The target is ribosome maturation factor RimP from Erysipelothrix sp.

Target sequence: MNSVEKIRELLVPIAEAHEIVINDLLWRNEGSHRILEIPIMFHDKSMDLETSSKMSGLFLEALEGSLGSDLPYDLDVCSPGAERKLNSHAEIEDEIGSHVYVKFKNPFDGRHEIYGTLSSVDEDHIKIEYLEKTRKVNLDVATDNIGLIRLAIKF

Starting binder sequence: MMSLDEAVEQIARQVEADGLYQRVIGAPKRRLADEEDRERFERRFRRAKKLVERLKREGYVAEAELLEDDENLFLVLYVAPS

Folding the sequences together gives this model.
Amino acid sequence: MNSVEKIRELLVPIAEAHEIVINDLLWRNEGSHRILEIPIMFHDKSMDLETSSKMSGLFLEALEGSLGSDLPYDLDVCSPGAERKLNSHAEIEDEIGSHVYVKFKNPFDGRHEIYGTLSSVDEDHIKIEYLEKTRKVNLDVATDNIGLIRLAIKF
Amino acid sequence: MMSLDEAVEQIARQVEADGLYQRVIGAPKRRLADEEDRERFERRFRRAKKLVERLKREGYVAEAELLEDDENLFLVLYVAPS
């Protein structure tokens, strides 16, 4: 698996040549398949569809040349707010009720990550509600074990 | 599993906060020769179209399109205030 740093070294020059800011580079797992999410914007923080599509094509071309075709992945070039990272306790509290993706610092409950609804936030823990088959269950996650938490909309 | 209603609500909140919700999901055409990859991509497009129908009824400008270049297929979802 190629590191985000190596991918950033490849893509940043391309983005700069087109006056595009890369806000982040995030791997997300979806079963045995991976998605590389790349929020981008113009320097004035705007974005349009034509530019997003053009950059998606340029990034795919560059990644195919470097990563090869051995592992399946999709490229998701999006607006900065679409899958916004939550970087503080206050930001997490503001998103109670939202669907989120959480990657753990250390494996927890037999998982490295979880996707679900942020159902509550307290001082030291968050609750992530998810479906186990047909039942809604909650997982209590220590905030100290959150490596990454961000908004996530699956469609 | 996120319901259609939940997705519409969350997208709408983001558009109200940021003025735009946009994604371009791309995949090389050669990879879509695999039936599983193609089916996954098609399911996403069908769900995106359902989201657009709902978001239009809520009063947003919304579009879901398939675009392509010589090598790639792109699923595009765009939502903005009216």
């Amino acid at each position: 698996m190629n590191s985000v740093e190596k991918i950033r070294e490849l893509l940043v020059p391309i983005a700069e040549a087109h006056e595009i800011v890369i806000n982040d580079l995030l791997w997300r797992n979806e079963g045995s398949h991976r998605i590389l999410e790349i929020p981008i914007m113009f320097h004035d923080k705007s974005m349009d569809l034509e530019t997003s599509s053009k950059m998606s094509g340029l990034f795919l071309e560059a990644l195919e040349g470097s990563l090869g075709s051995d592992l399946p992945y999709d490229l998701d070039v999006c607006s900065p707010g679409a899958e916004r990272k939550l970087n503080s306790h206050a930001e997490i509290e503001d998103e109670i009720g939202s669907h989120v993706y959480v990657k753990f610092k250390n494996p927890f409950d037999g998982r490295h990550e979880i996707y679900g609804t942020l159902s509550s936030v307290d001082e030291d823990h968050i609750k992530i509600e998810y479906l186990e088959k047909t039942r809604k269950v909650n997982l209590d996650v220590a905030t100290d074990n959150i490596g990454l938490i961000r908004l996530a909309i699956k469609f | 599993m996120m319901s259609l209603d939940e997705a519409v609500e969350q997208i709408a909140r983001q558009v109200e906060a940021d003025g735009l919700y946009q994604r371009v999901i791309g995949a090389p055409k050669r990879r879509l020769a695999d039936e599983e990859d193609r089916e996954r991509f098609e399911r996403r497009f069908r769900r995106a179209k359902k989201l657009v129908e709902r978001l239009k009824r809520e009063g947003y400008v919304a579009e879901a399109e398939l675009l392509e270049d010589d090598e790639n297929l792109f699923l595009v979802l765009y939502v903005a205030p009216s």

Every structure described here, and every gain, loss or tie, is a computational estimate rather than a measurement.

## Design 1

In a word, the prediction for Q14R/Q22E/R23L/D37A is worse. On the binder's first strand, L23 gives up arginine's salt bridges to target E37, D76 and E83, while E22 loses a hydrogen bond to the backbone of target L49. In the first helix, R14 pairs with target E95 but sits near the like-charged R84. Binder position 37 has little contact either way. The lost polar bonds may matter, but no swap is isolated.

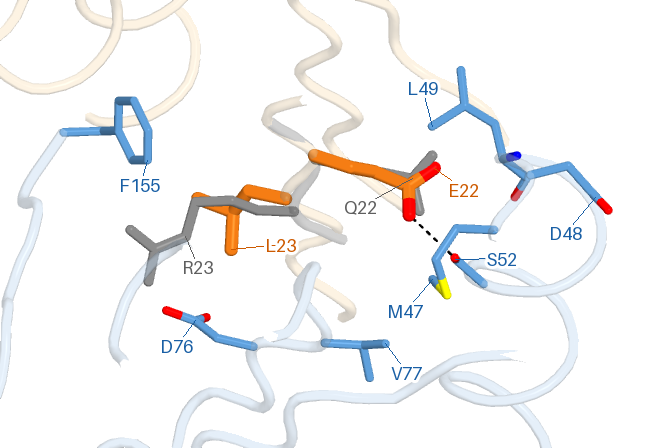
Q22E and R23L near target L49, S52, D76 and F155, with old side chains gray, new ones orange and target residues blue. Each close-up shows one of several predicted models, with close polar atoms joined by dashes; the text goes by what most predictions agree on, which may be fewer bonds.

## Design 2

Given G26A, the binder is predicted to bind no differently. This strand position pairs with target L75 through a backbone hydrogen bond, which alanine keeps. The added methyl group appears to be tolerated.

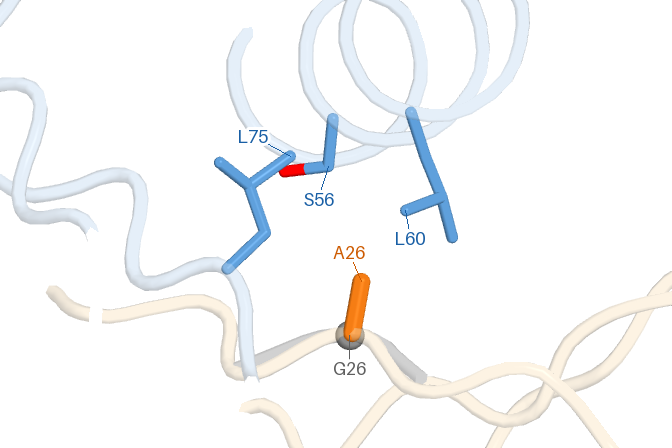
G26A with target S56, L60 and L75.

## Design 3

Prediction places P28S level with the best design so far. The proline, at the end of the first strand, only grazes target L60 and E64, and serine makes no lasting contact, so there is probably little to lose.

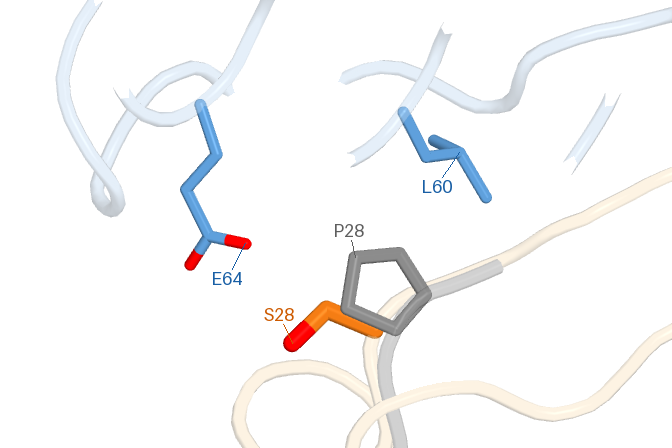
P28S with target L60 and E64.

## Design 4

The one-word forecast for R23F/V24N is worse. F23 hardly engages the target and cannot replace arginine's salt bridges. N24 keeps the backbone pairing with target V77 and adds hydrogen bonds to S53 and S56. Either the lost bridges or the cost of burying a polar amide in place of valine could explain the decline.

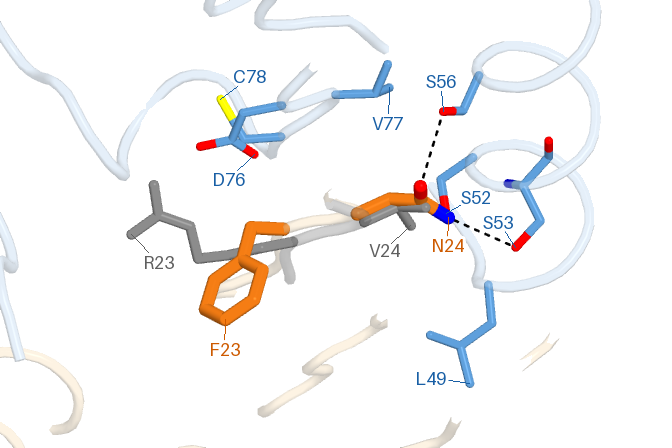
R23F and V24N with target S52, S53, S56, D76 and V77.

## Design 5

With L20M/Q22E/R23Q/F74Y, the binder is expected to bind less well. M20 rests against target M47 as leucine did, and Y74, on the third strand, keeps target S56 and G57 but loses L60. Q23 hydrogen-bonds to target D76 in place of the salt bridges, and E22 puts a charge beside the nonpolar target M47 and L49. The individual effects cannot be separated.

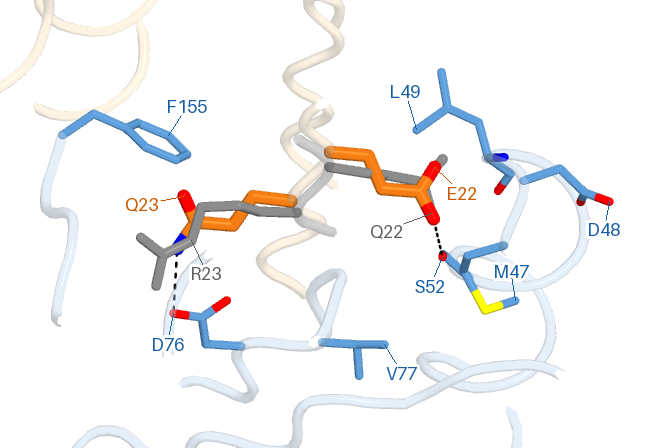
Q22E and R23Q with target M47, L49, S52, D76 and F155.

## Design 6

Modelling puts L20Y above the best design so far. In the loop before the first strand, leucine contacts only target M47. Tyrosine lies against target S46, M47 and S79 and hydrogen-bonds to the backbone of K45. A broad ring tipped with a hydroxyl seems well suited to this partly polar surface. L20Y is carried forward.

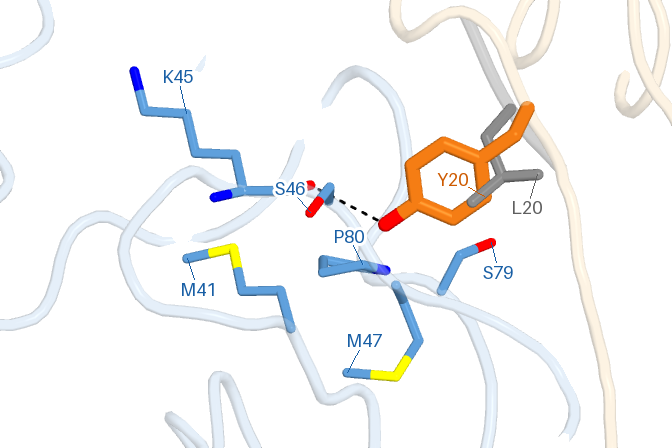
L20Y with target K45, S46, M47 and S79.

## Design 7

Summed up in a word, the predicted effect of R40Y is neutral. In the binder's third helix, arginine forms a salt bridge with target D74 and a hydrogen bond with H33. Tyrosine stays against H33, reaches target Y73 and hydrogen-bonds to E30, apparently an even trade.

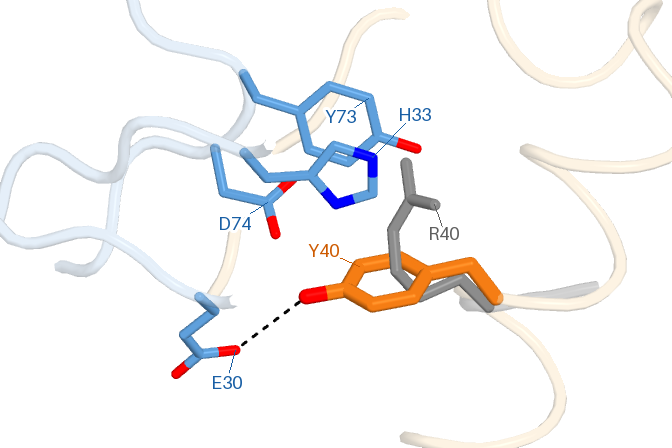
R40Y with target E30, H33, Y73 and D74, the old binder laid onto the new pose.

## Design 8

A binder carrying Y78K is predicted to bind more weakly. The third-strand tyrosine only brushes target L49, and lysine has no stable contact. The contacts do not explain the loss, although the ring may support the binder's own fold.

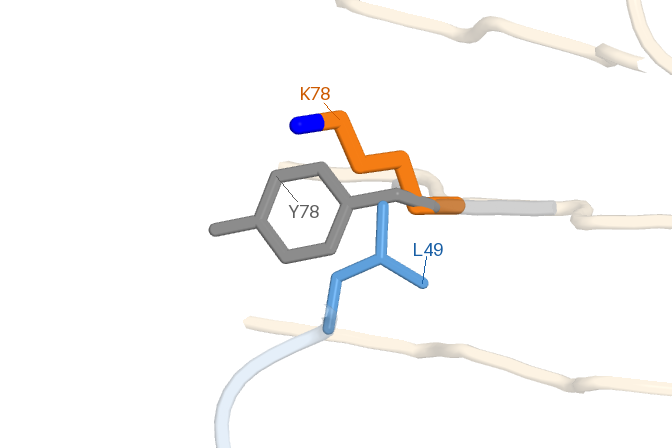
Y78K with target L49.

## Design 9

The calculation places Y20H/R30K/R40S/R44L far below the best design so far. H20 loses tyrosine's hydrogen bond to target K45 and most of its surface contact. In the binder's helices, K30 loses the salt bridge to target E64, S40 that to D74, and L44 those to E30 and D74. The large drop may reflect these losses combined.

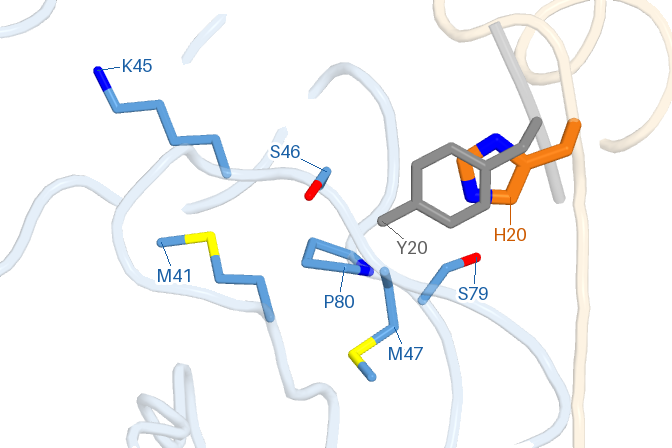
Y20H with target K45, S46, M47 and S79.

## Design 10

For D18F/Q22I/R40Y/L67T, the predicted verdict is neutral. I22 trades glutamine's side-chain hydrogen bonds for a fit against target M47, D48 and L49, keeping its backbone bonds to S79. F18 gains contact with target P80, Y40 exchanges its salt bridge for contact with target Y73, and T67 remains peripheral. Gains and losses may be cancelling.

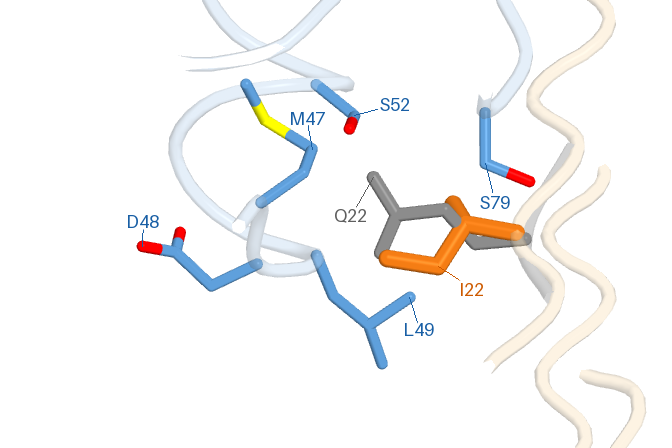
Q22I with target M47, D48, L49, S52 and S79.

## Design 11

If the binder receives R23N/Y78I, it is expected to bind far worse. N23 keeps a hydrogen bond to target D76 but no salt bridge, and binder I25 also loses touch with D76. I78 gains contact with target L49. Weaker engagement of D76 or removal of the tyrosine ring could contribute, but the contacts alone do not account for so large a drop.

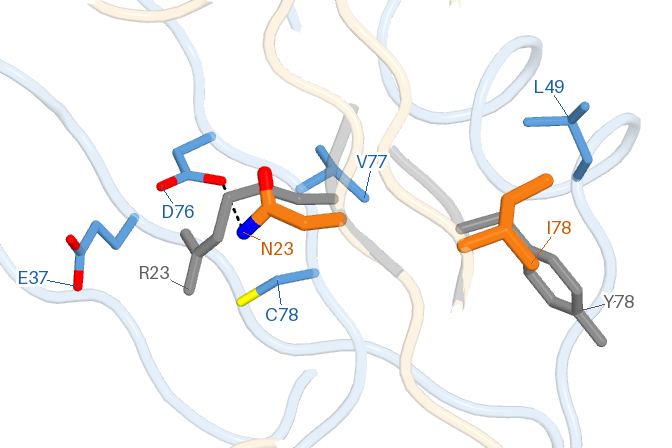
R23N and Y78I with target L49, D76 and C78.

## Design 12

R23K/L77F is modelled as level with the best design so far. K23 preserves the positive charge, bridging to target D76 and E83, and F77 on the third strand reaches target F155. Lysine seems an adequate substitute, and the added aromatic contact brings no evident net gain.

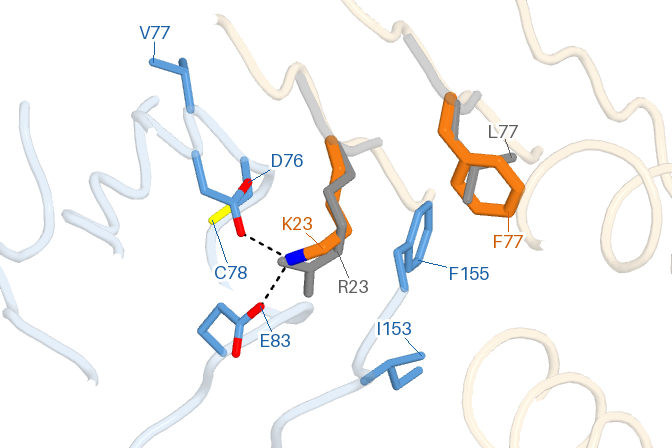
R23K and L77F with target D76, E83 and F155, the old binder laid onto the new pose.

## Design 13

In a word, V76M is predicted to be neutral. Valine and methionine both meet target L49 from the third strand, suggesting that either nonpolar side chain serves.

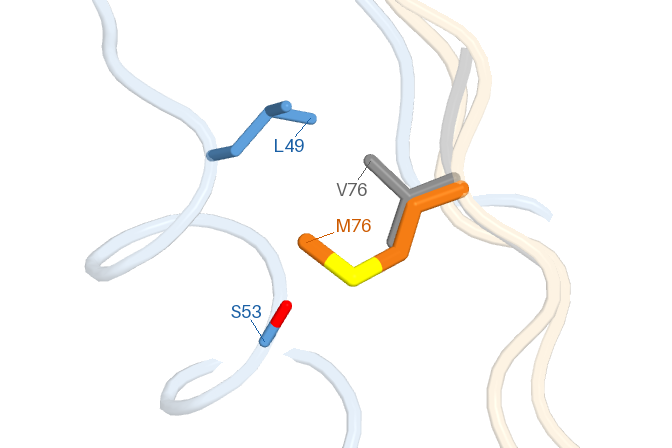
V76M with target L49 and S53.

## Design 14

Given R23H, the binder is expected to bind about as well as before. Histidine replaces the salt bridge to target D76 with a hydrogen bond and lies against D76, C78 and F155. A salt bridge here therefore appears dispensable. Q23 makes similar contacts in design 5, so that decline may owe something to the accompanying swaps.

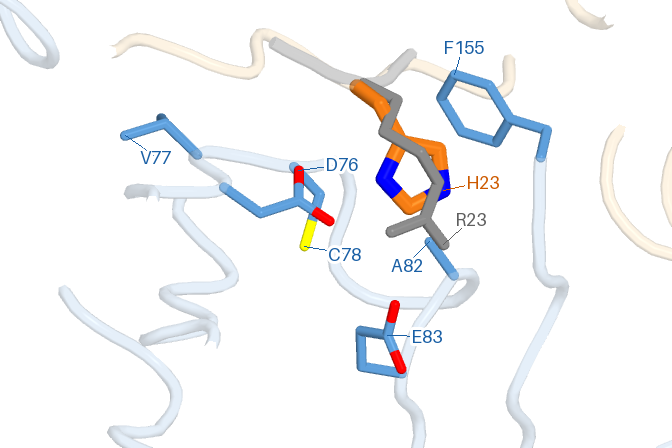
R23H with target D76, C78 and F155, the old binder laid onto the new pose.

## Design 15

Prediction ranks Q22V below the best design so far. Valine keeps the backbone bonds to target S79 and contact with L49, but loses the hydrogen bonds to D48 and S52 and the contact with M47. Isoleucine in design 10 also lacks those hydrogen bonds yet reaches M47 and D48, so valine may be too short to compensate.

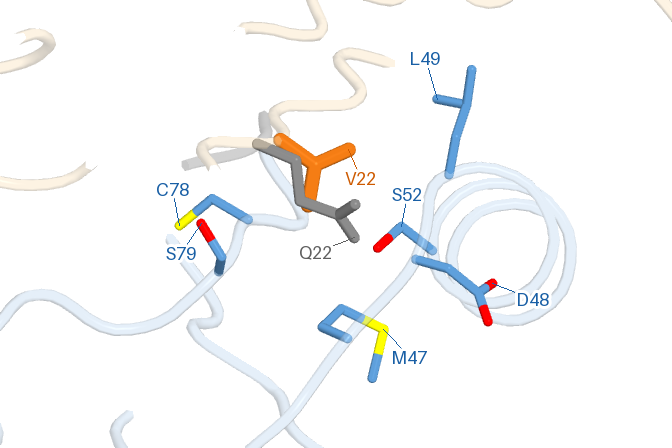
Q22V with target M47, D48, L49, S52 and S79.

## Design 16

The forecast for M2Q/Q22I, in a word, is better. Near the binder's N-terminus, Q2 lies against target H99 and hydrogen-bonds to the backbone of K154, where methionine has no persistent contact. I22 covers target M47, D48 and L49 in place of glutamine's side-chain bonds, and binder Q10 gains contact with target S98 and H99. Either swap could be responsible, and both are carried forward.

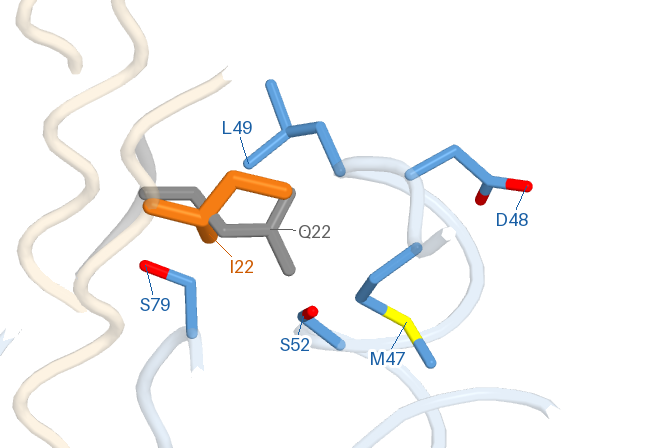
Q22I with target M47, D48, L49, S52 and S79, the old binder laid onto the new pose.

## Design 17

With R40Y on this updated background, predicted binding is about the same. Tyrosine again exchanges the hydrogen bond to target H33 for one to E30 and adds contact with Y73. As in design 7, the two side chains appear interchangeable.

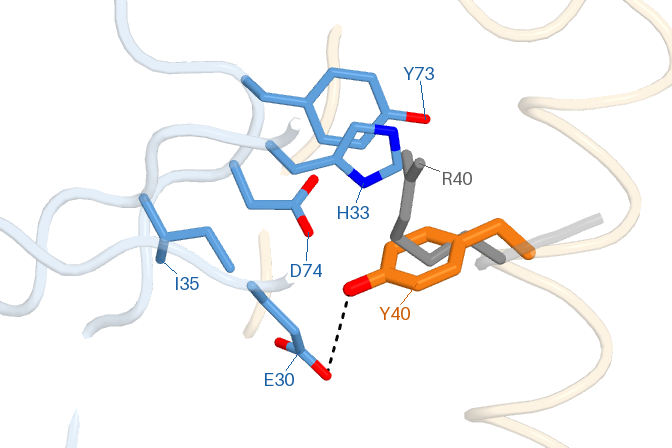
R40Y with target E30, H33, Y73 and D74.

## Design 18

Modelling places M1G/Q14I/A27M/F74Y above the best design so far. I14 stays against target G81 but loses hydrogen bonds to the backbone of G81 and A82. Y74 keeps target S56 and G57 while losing L60, and G1 and M27 make only glancing contact. Binder R31 gains a salt bridge to target D74, but the changed side chains offer no clear explanation, and F74Y also appears in the weaker design 5. All four swaps are carried forward.

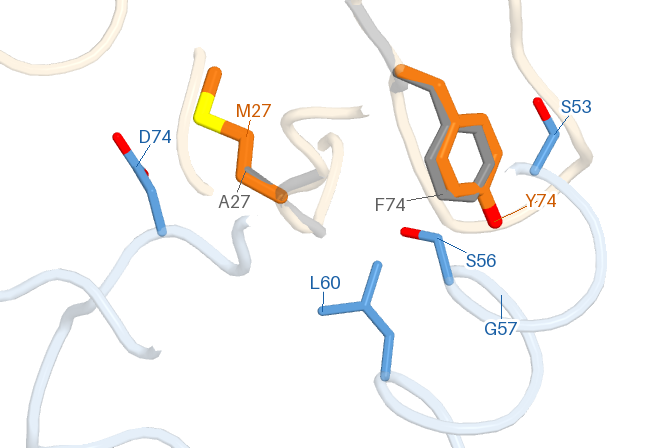
F74Y and A27M with target S56, G57, L60 and D74.

## The final design and what the target favors

Design 18 is the best overall and is predicted to bind far better than the start, with a confidently modelled interface. It carries M1G/M2Q/Q14I/L20Y/Q22I/A27M/F74Y.

Final binder sequence: GQSLDEAVEQIARIVEADGYYIRVIGMPKRRLADEEDRERFERRFRRAKKLVERLKREGYVAEAELLEDDENLYLVLYVAPS

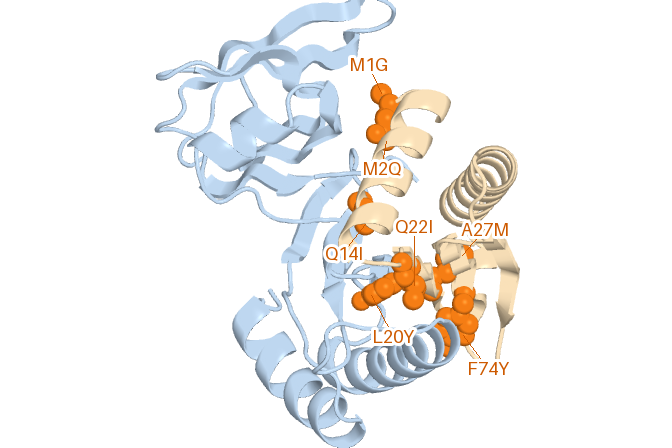
The final complex, with the target pale blue, the binder pale orange and side chains that differ from the start as orange spheres.

The predictions favor a binder strand whose positions 22, 24 and 26 pair with the backbone of target S79, V77 and L75. Just before it, tyrosine at binder position 20 gives the only gain traceable to a single swap. Position 22 favors glutamine or isoleucine, both of which reach target M47, D48 and L49. Valine is worse there, and glutamate appears only in weaker designs.

Binder position 23 favors arginine, lysine or histidine facing target D76. Leucine, phenylalanine, glutamine and asparagine occur there only in weaker designs, though always with other swaps. Binder R30, R31 and R44 meet the acidic target residues E64, D74 and E30, while position 40 accepts arginine or tyrosine.

Nonpolar binder residues I11, Y21, I25, L75 and L77 cover target I153 and F155, with Q2 and Q10 adding hydrogen bonds to the nearby target backbone, though none of these is tested alone. Binder positions 26, 28 and 76 tolerate the modest changes tried. The predictions argue against replacing binder Y78, despite its limited contact, and against removing Y20 and the helical salt bridges together.